Editing a minibinder against a TusA family sulfurtransferase

The target, a sulfurtransferase TusA family protein from Argonema: MSNPALSTPDAHLDLRGTPCPINFVRTKLRLEQMSQGSLLEVWLDPGEPIEQVPDSLVMEGYQLEQVEDRNGFFAILVRRPLD

The starting binder, 94 residues long: HNRLAGRKLSKQERMEIAAAIEVMMKQFPKYIKKYSKEEKRLLRRIKKGGGSRKDRRALRRIIRRLRRVAKKVPKSSKEYKRFMSYLRFLEQYV

Predicted starting complex, target first:
Amino acid sequence: MSNPALSTPDAHLDLRGTPCPINFVRTKLRLEQMSQGSLLEVWLDPGEPIEQVPDSLVMEGYQLEQVEDRNGFFAILVRRPLD
Amino acid sequence: HNRLAGRKLSKQERMEIAAAIEVMMKQFPKYIKKYSKEEKRLLRRIKKGGGSRKDRRALRRIIRRLRRVAKKVPKSSKEYKRFMSYLRFLEQYV
């Protein structure tokens, strides 16, 4: 069961079909263009993308707030922290 | 070379290259301790509208340095696979 109404993303980034590491690079670039505290929804393929991108985001200091299995891909919610 | 060699880099390509270099510097601290002066200069130029032949030559030299770093990363480690994926991405542009 998902809880879809808790947070509304400020932007969306579809990275299905985009391999590592370019998927993470693009996520980072999008987050850098967003205001502090903004929420980005990212779609990732199973396998290496969902296994590696969330870890890289945490290493960079972003806040991973949700990971949801969407029947063939994953949606993650990533927040750019406040300074 | 590859499909992108020799042509002017788009703004998106320049930002992706810069971001990849920045990620490598931050996420592999055991093997990359500091930006070189050349890396700092390239990042400044490419973010402001670079992509010239001078910038590509600088990128090639940075890649040669990163290949030497790759030799120090244990091939059995998770870090090796990630490091090499970034290196291959950068190599597309030279």

The site is mostly helical. It includes a nonpolar patch of target residues P21, I22, F24, V25 and L29, the basic R26 and K28, and a stretch holding E48, Q52, S56, M59 and E60. The binder faces it with helix 1, where the edited positions run from 16 to 27, and helix 4, where they run from 81 to 89. Every structure and outcome here is computed, and none has been measured.

1. Q: Binder K81 forms a salt bridge with target E48, and binder S85 rests on target P21. What do K81R and S85N do?

A: The modelled interaction gets stronger, and both edits are carried forward. N85 stays on P21 and adds a hydrogen bond to E48, while R81 only grazes E48. Asparagine's longer reach to the carboxylate may explain the gain, though the two edits are not tested apart.

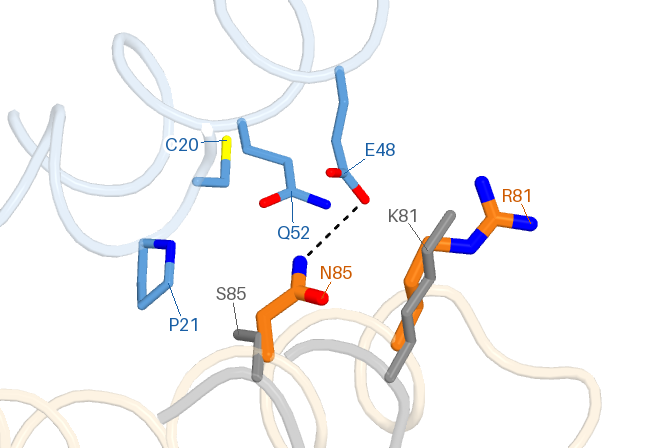
S85N and K81R near target C20, P21, E48 and Q52, with old side chains gray, new ones orange and target residues blue. The close-ups each come from a single predicted structure, whose polar contacts are dashed; the text goes by what most predictions agree on, which may be fewer bonds.

2. Q: Binder A20 lightly brushes target V25, and binder R82 lies against target Q52. How do A20G and R82Y fare?

A: They are predicted to be very harmful and are dropped. Neither new residue holds a steady contact, and the binder takes a different pose. Glycine may loosen helix 1, and tyrosine may be a poor substitute for the flexible arginine.

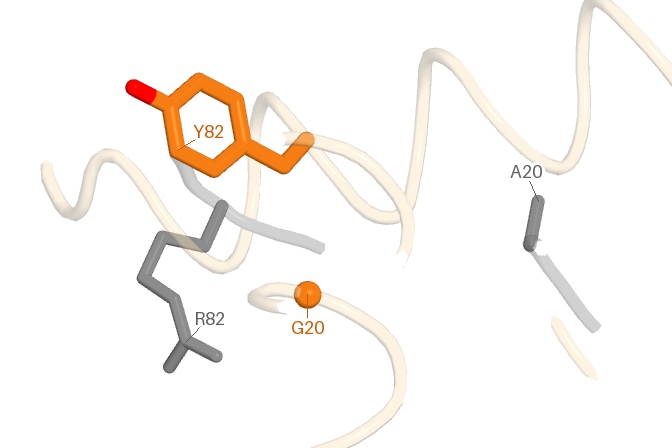
R82Y and A20G, with the old binder laid onto the new pose.

3. Q: With the same contacts to target V25 and Q52 in play, what about A20I and R82K?

A: The modelled interaction gets much weaker, so neither stays. I20 packs against V25 and binder K26 gains a salt bridge to target E60, but K82 leaves Q52, and binder Q27 loses packing and a hydrogen bond at target S56. Positive charge alone may not be enough at 82, or the bulkier I20 may displace helix 1.

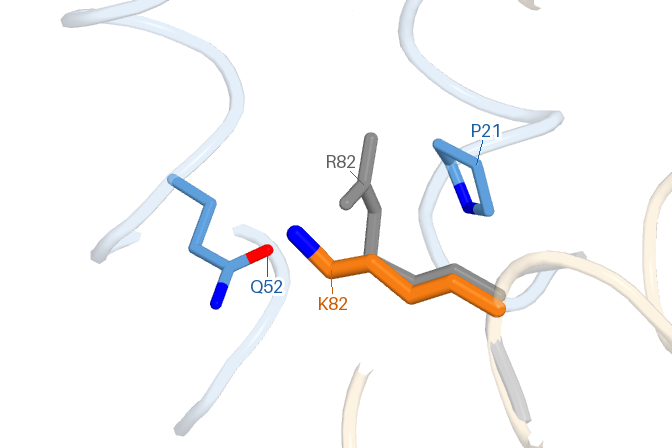
R82K near target P21 and Q52, with the old binder laid onto the new pose.

4. Q: Binder K26 packs against target E60 and hydrogen bonds to its backbone, while binder N85 touches target P21 and bonds to E48. What follows from K26W and N85Y?

A: This pair is predicted to be very harmful and is discarded. W26 touches E60 without the backbone bond. Y85 keeps a bond to E48 and packs against target C20, P21 and E48. These contacts do not explain so large a loss, though two big rings may be hard to accommodate.

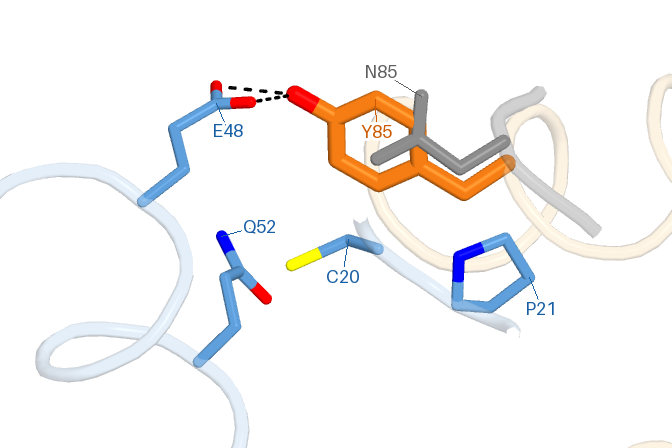
N85Y beside target C20, P21, E48 and Q52.

5. Q: Next to binder K26, which holds target E60, Q27 hydrogen bonds to target S56 and E60 and packs against S56 and M59. What happens with K26D and Q27E?

A: A far weaker modelled interaction rules the pair out. Both positions lose steady contact, and on helix 4, N85 loses its bond to target E48 and F89 leaves target P21. The two new carboxylates probably repel E60, and glutamate cannot donate hydrogen bonds as glutamine's amide does.

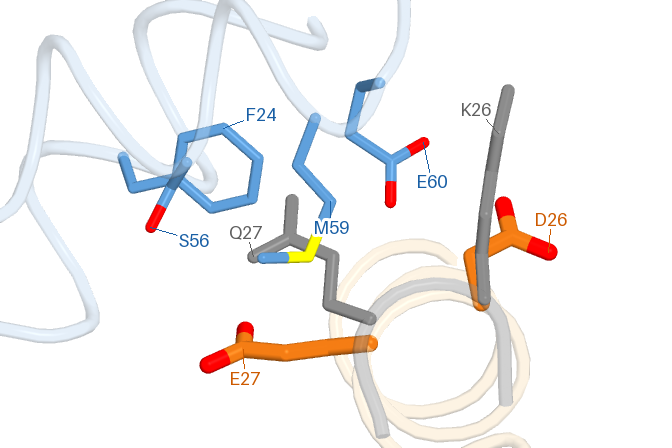
Q27E and K26D with target F24, S56, M59 and E60.

6. Q: Binder V23 sits against target F24 and K28, and binder N85 touches target P21 and bonds to E48. How do V23T and N85E turn out?

A: They are predicted to be harmless but bring no gain, so the best design so far is unchanged. T23 stays on F24 and hydrogen bonds to target K28 and E60, and binder R82 gains a bond to target Q52. These may offset placing E85 near the like charge of E48 and losing binder Q27's bond to the target S56 backbone.

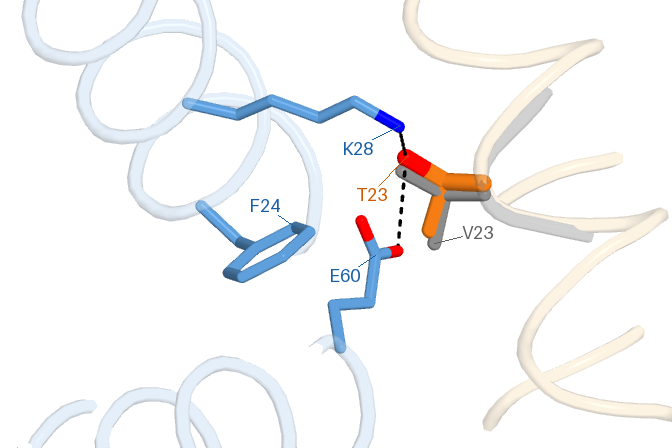
V23T among target F24, K28 and E60.

7. Q: Binder E16 packs against target I22 and V25 and forms a salt bridge with target R26, while binder A19 touches target L29. What comes of E16D and A19T?

A: The pair is predicted to be helpful and joins the best design so far. D16 keeps the salt bridge and packs against I22 and R26, and T19 reaches target V25, K28 and L29. Binder Q12 now meets target R26, and Q27 meets target F24. A shorter acid and a little more bulk at 19 plausibly seat helix 1 more snugly.

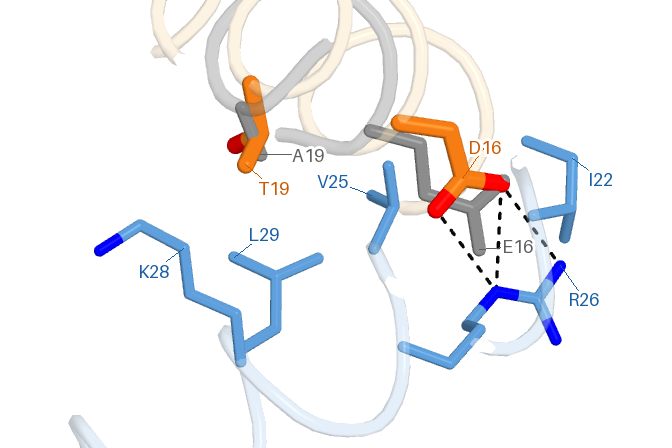
E16D and A19T facing target I22, V25, R26, K28 and L29.

8. Q: Binder R82 leans on target Q52, and binder Y86 on target P21. What is the effect of R82W and Y86L?

A: The modelled interaction weakens sharply, and the edits are set aside. W82 touches target C20, P21 and Q52, and L86 stays on P21. On helix 1, however, D16 loses packing with target R26, and Q27 with target F24 and S56. Reshaping helix 4's face may pull the other helix out of position.

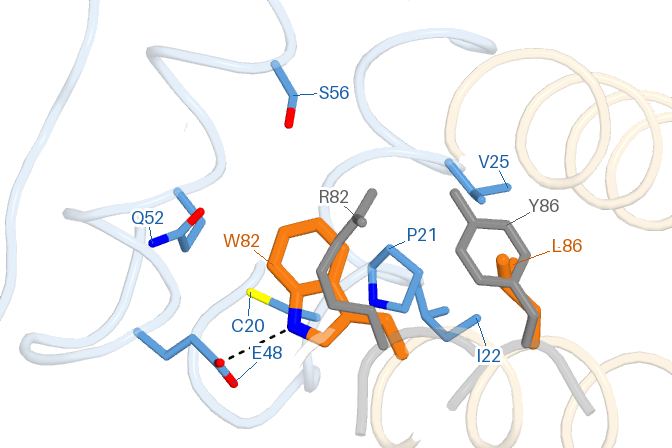
R82W and Y86L near target C20, P21, I22 and Q52, with the old binder laid onto the new pose.

9. Q: Binder V23 now touches target F24, K28 and E60. Binder Q27 packs against target F24, S56 and M59 and bonds to S56 and E60. What do V23T and Q27R bring?

A: They are predicted to be very harmful and are not kept. The binder no longer has a reliable pose, so there are no contacts to read. V23T is tolerated in step 6, in a different background, which casts suspicion on Q27R. Arginine's charge should suit E60, but it may be too long for this spot.

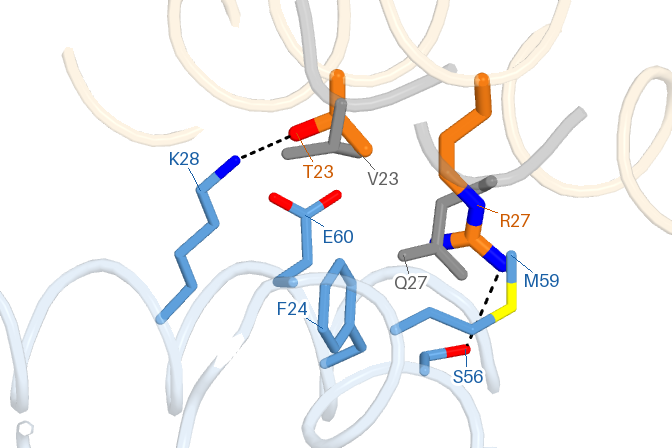
Q27R and V23T with target F24, K28, S56, M59 and E60.

10. Q: Binder T19 nestles among target V25, K28 and L29, and binder Y86 rests on target P21. How does the design respond to T19I and Y86F?

A: Its modelled interaction gets much weaker, so both are reverted. I19 keeps V25 and K28 but loses L29, and F86 adds target F24. Binder N85 gains a bond to target Q52 as R82 loses its packing there. Isoleucine may be too large at 19, though the missing tyrosine hydroxyl could also matter.

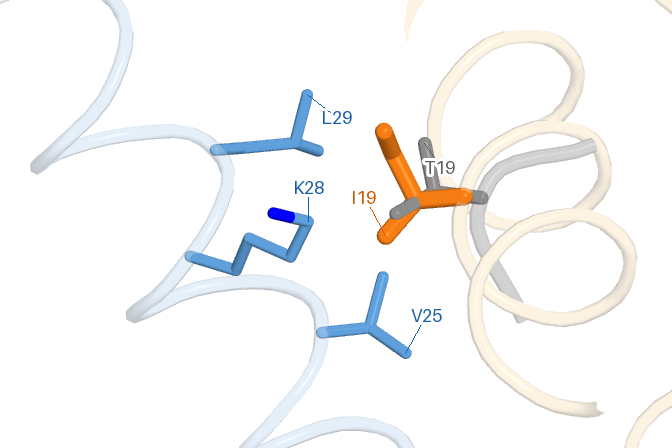
T19I beside target V25, K28 and L29.

11. Q: Binder K26 lies along target E60, and Y86 against target P21. What if K26R is paired with Y86F?

A: The combination is predicted to be harmful and is left behind. The binder's new R26 forms a salt bridge with E60 but comes close to the positive target K28. F86 again adds target F24, while binder Q27 loses F24 and a bond to target S56. Since Q27 also loses F24 in step 8, changing Y86 may disturb it, although step 10 shows no such loss.

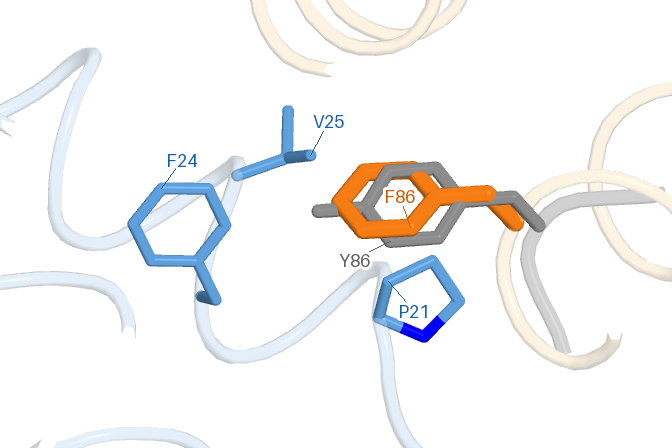
Y86F near target P21, F24 and V25.

12. Q: Binder Q27 bonds to target S56 and E60 and packs against F24, S56 and M59, while binder F89 covers target P21 and I22. Where do Q27I and F89M lead?

A: To a much weaker modelled interaction, and both are rejected. M89 keeps P21 and I22 and adds target V25, but I27 has no steady contact. Binder V23 and K26 leave target E60, and R82 leaves target Q52. Isoleucine has no polar group, so losing the hydrogen bonds at 27 is a likely cause.

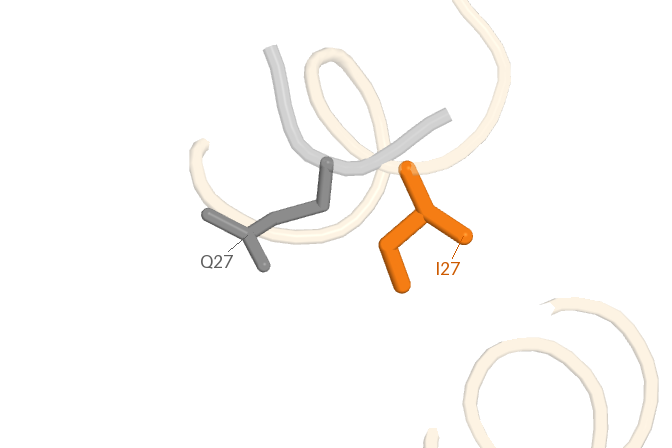
Q27I, with the old binder laid onto the new pose.

13. Q: Binder R81 has no steady target contact, and binder N85 hydrogen bonds to target E48. What results from R81L and N85L?

A: The edits are predicted to be very harmful and go no further. L81 also makes no steady contact, and L85 trades the bond for packing on target P21. Binder V23 loses target E60, and Q27 loses target F24 and the S56 backbone bond. Step 6 suggests the E48 bond is dispensable, so the trouble may be nonpolar side chains near a carboxylate, or the lost charge at 81.

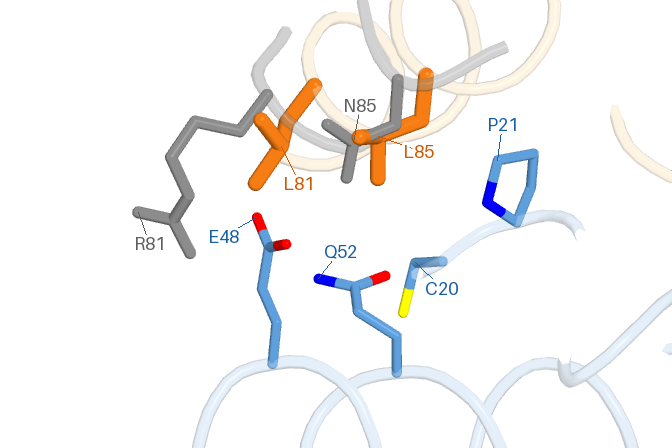
N85L and R81L with target C20, P21, E48 and Q52.

14. Q: Binder T19 touches target V25, K28 and L29, and binder Q27 engages target F24, S56, M59 and E60. How do T19F and Q27F perform?

A: The modelled interaction is far weaker, and neither is retained. No dependable pose emerges. A ring may crowd position 19, and at 27 it cannot replace glutamine's hydrogen bonds.

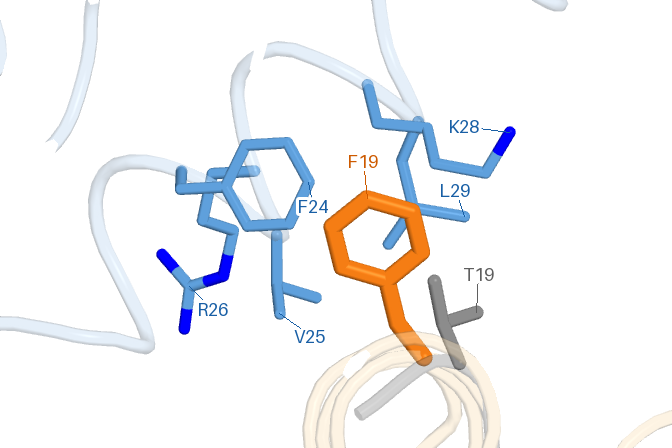
T19F near target F24, V25, R26, K28 and L29, with the variant laid onto the earlier design's pose.

15. Q: Binder V23 contacts target F24, K28 and E60, and binder K26 packs against E60. What do V23A and K26T change?

A: Very little: they are predicted to be harmless, and the best design so far stands. A23 touches only F24, and T26 still meets E60. Binder R81 gains a salt bridge with target E48, while Q27 loses target M59. Positions 23 and 26 apparently accept smaller side chains, and 26 seems not to need a charge.

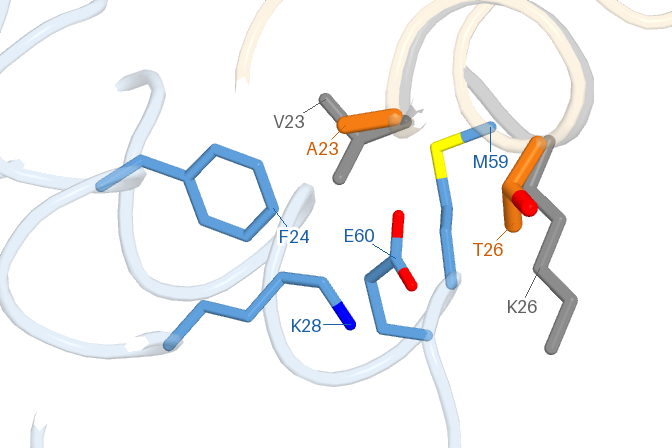
V23A and K26T facing target F24, K28, M59 and E60.

16. Q: Binder R81 holds no steady contact, and binder F89 packs against target P21 and I22. What happens with R81N and F89V?

A: This pair is predicted to be very harmful and is not adopted. N81 makes no steady contact either, and V89 still touches P21 and I22. Binder T19 loses target K28, V23 loses target E60, and Q27 loses target F24. Valine may fill the space too poorly to steady the pose, or the charge at 81 may act at a distance.

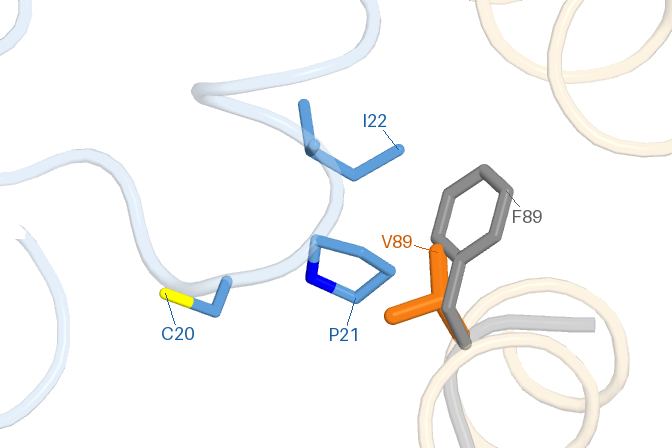
F89V beside target C20, P21 and I22.

The best design overall comes from step 7 and carries E16D, A19T, K81R and S85N. Its modelled interaction is much stronger than the starting binder's, and its interface is predicted with confidence.

Its sequence: HNRLAGRKLSKQERMDIATAIEVMMKQFPKYIKKYSKEEKRLLRRIKKGGGSRKDRRALRRIIRRLRRVAKKVPKSSKEYRRFMNYLRFLEQYV

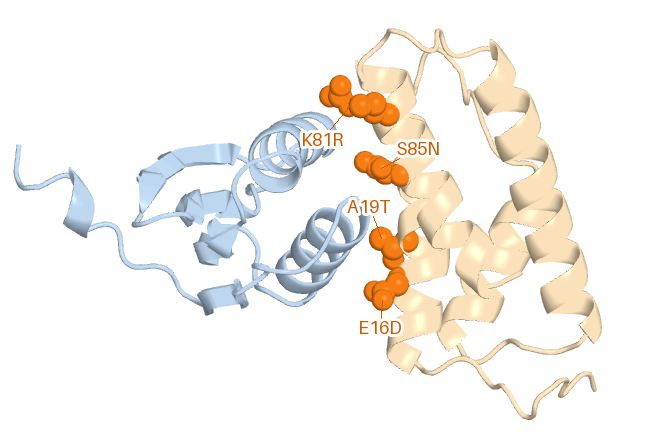
The whole final complex, with the target pale blue, the binder pale orange and side chains that differ from the start as orange spheres.

Because the edits come in pairs, preferences at single positions are inferences. On helix 1, the predictions favor glutamine at 27, bonding to target S56 and E60; every variant with an acidic, basic or nonpolar replacement fares much worse. They also favor a short acid at 16 against target R26 and a modest side chain such as threonine at 19 among target V25, K28 and L29, with binder Q12 and M15 packing alongside. Alanine is preferred at 20. Positions 23 and 26 tolerate smaller residues.

On helix 4, the predictions favor arginine at 82 against target Q52, tyrosine at 86 and phenylalanine at 89 over the target's P21 and I22 patch, and a medium-sized polar residue such as asparagine at 85 near target E48. A positive charge at 81 looks worth keeping even without a steady contact. They disfavor a pair of acids facing target E60, extra bulk at 19, large rings at 26, 82 or 85, and edits that add local contacts while unsettling the other helix.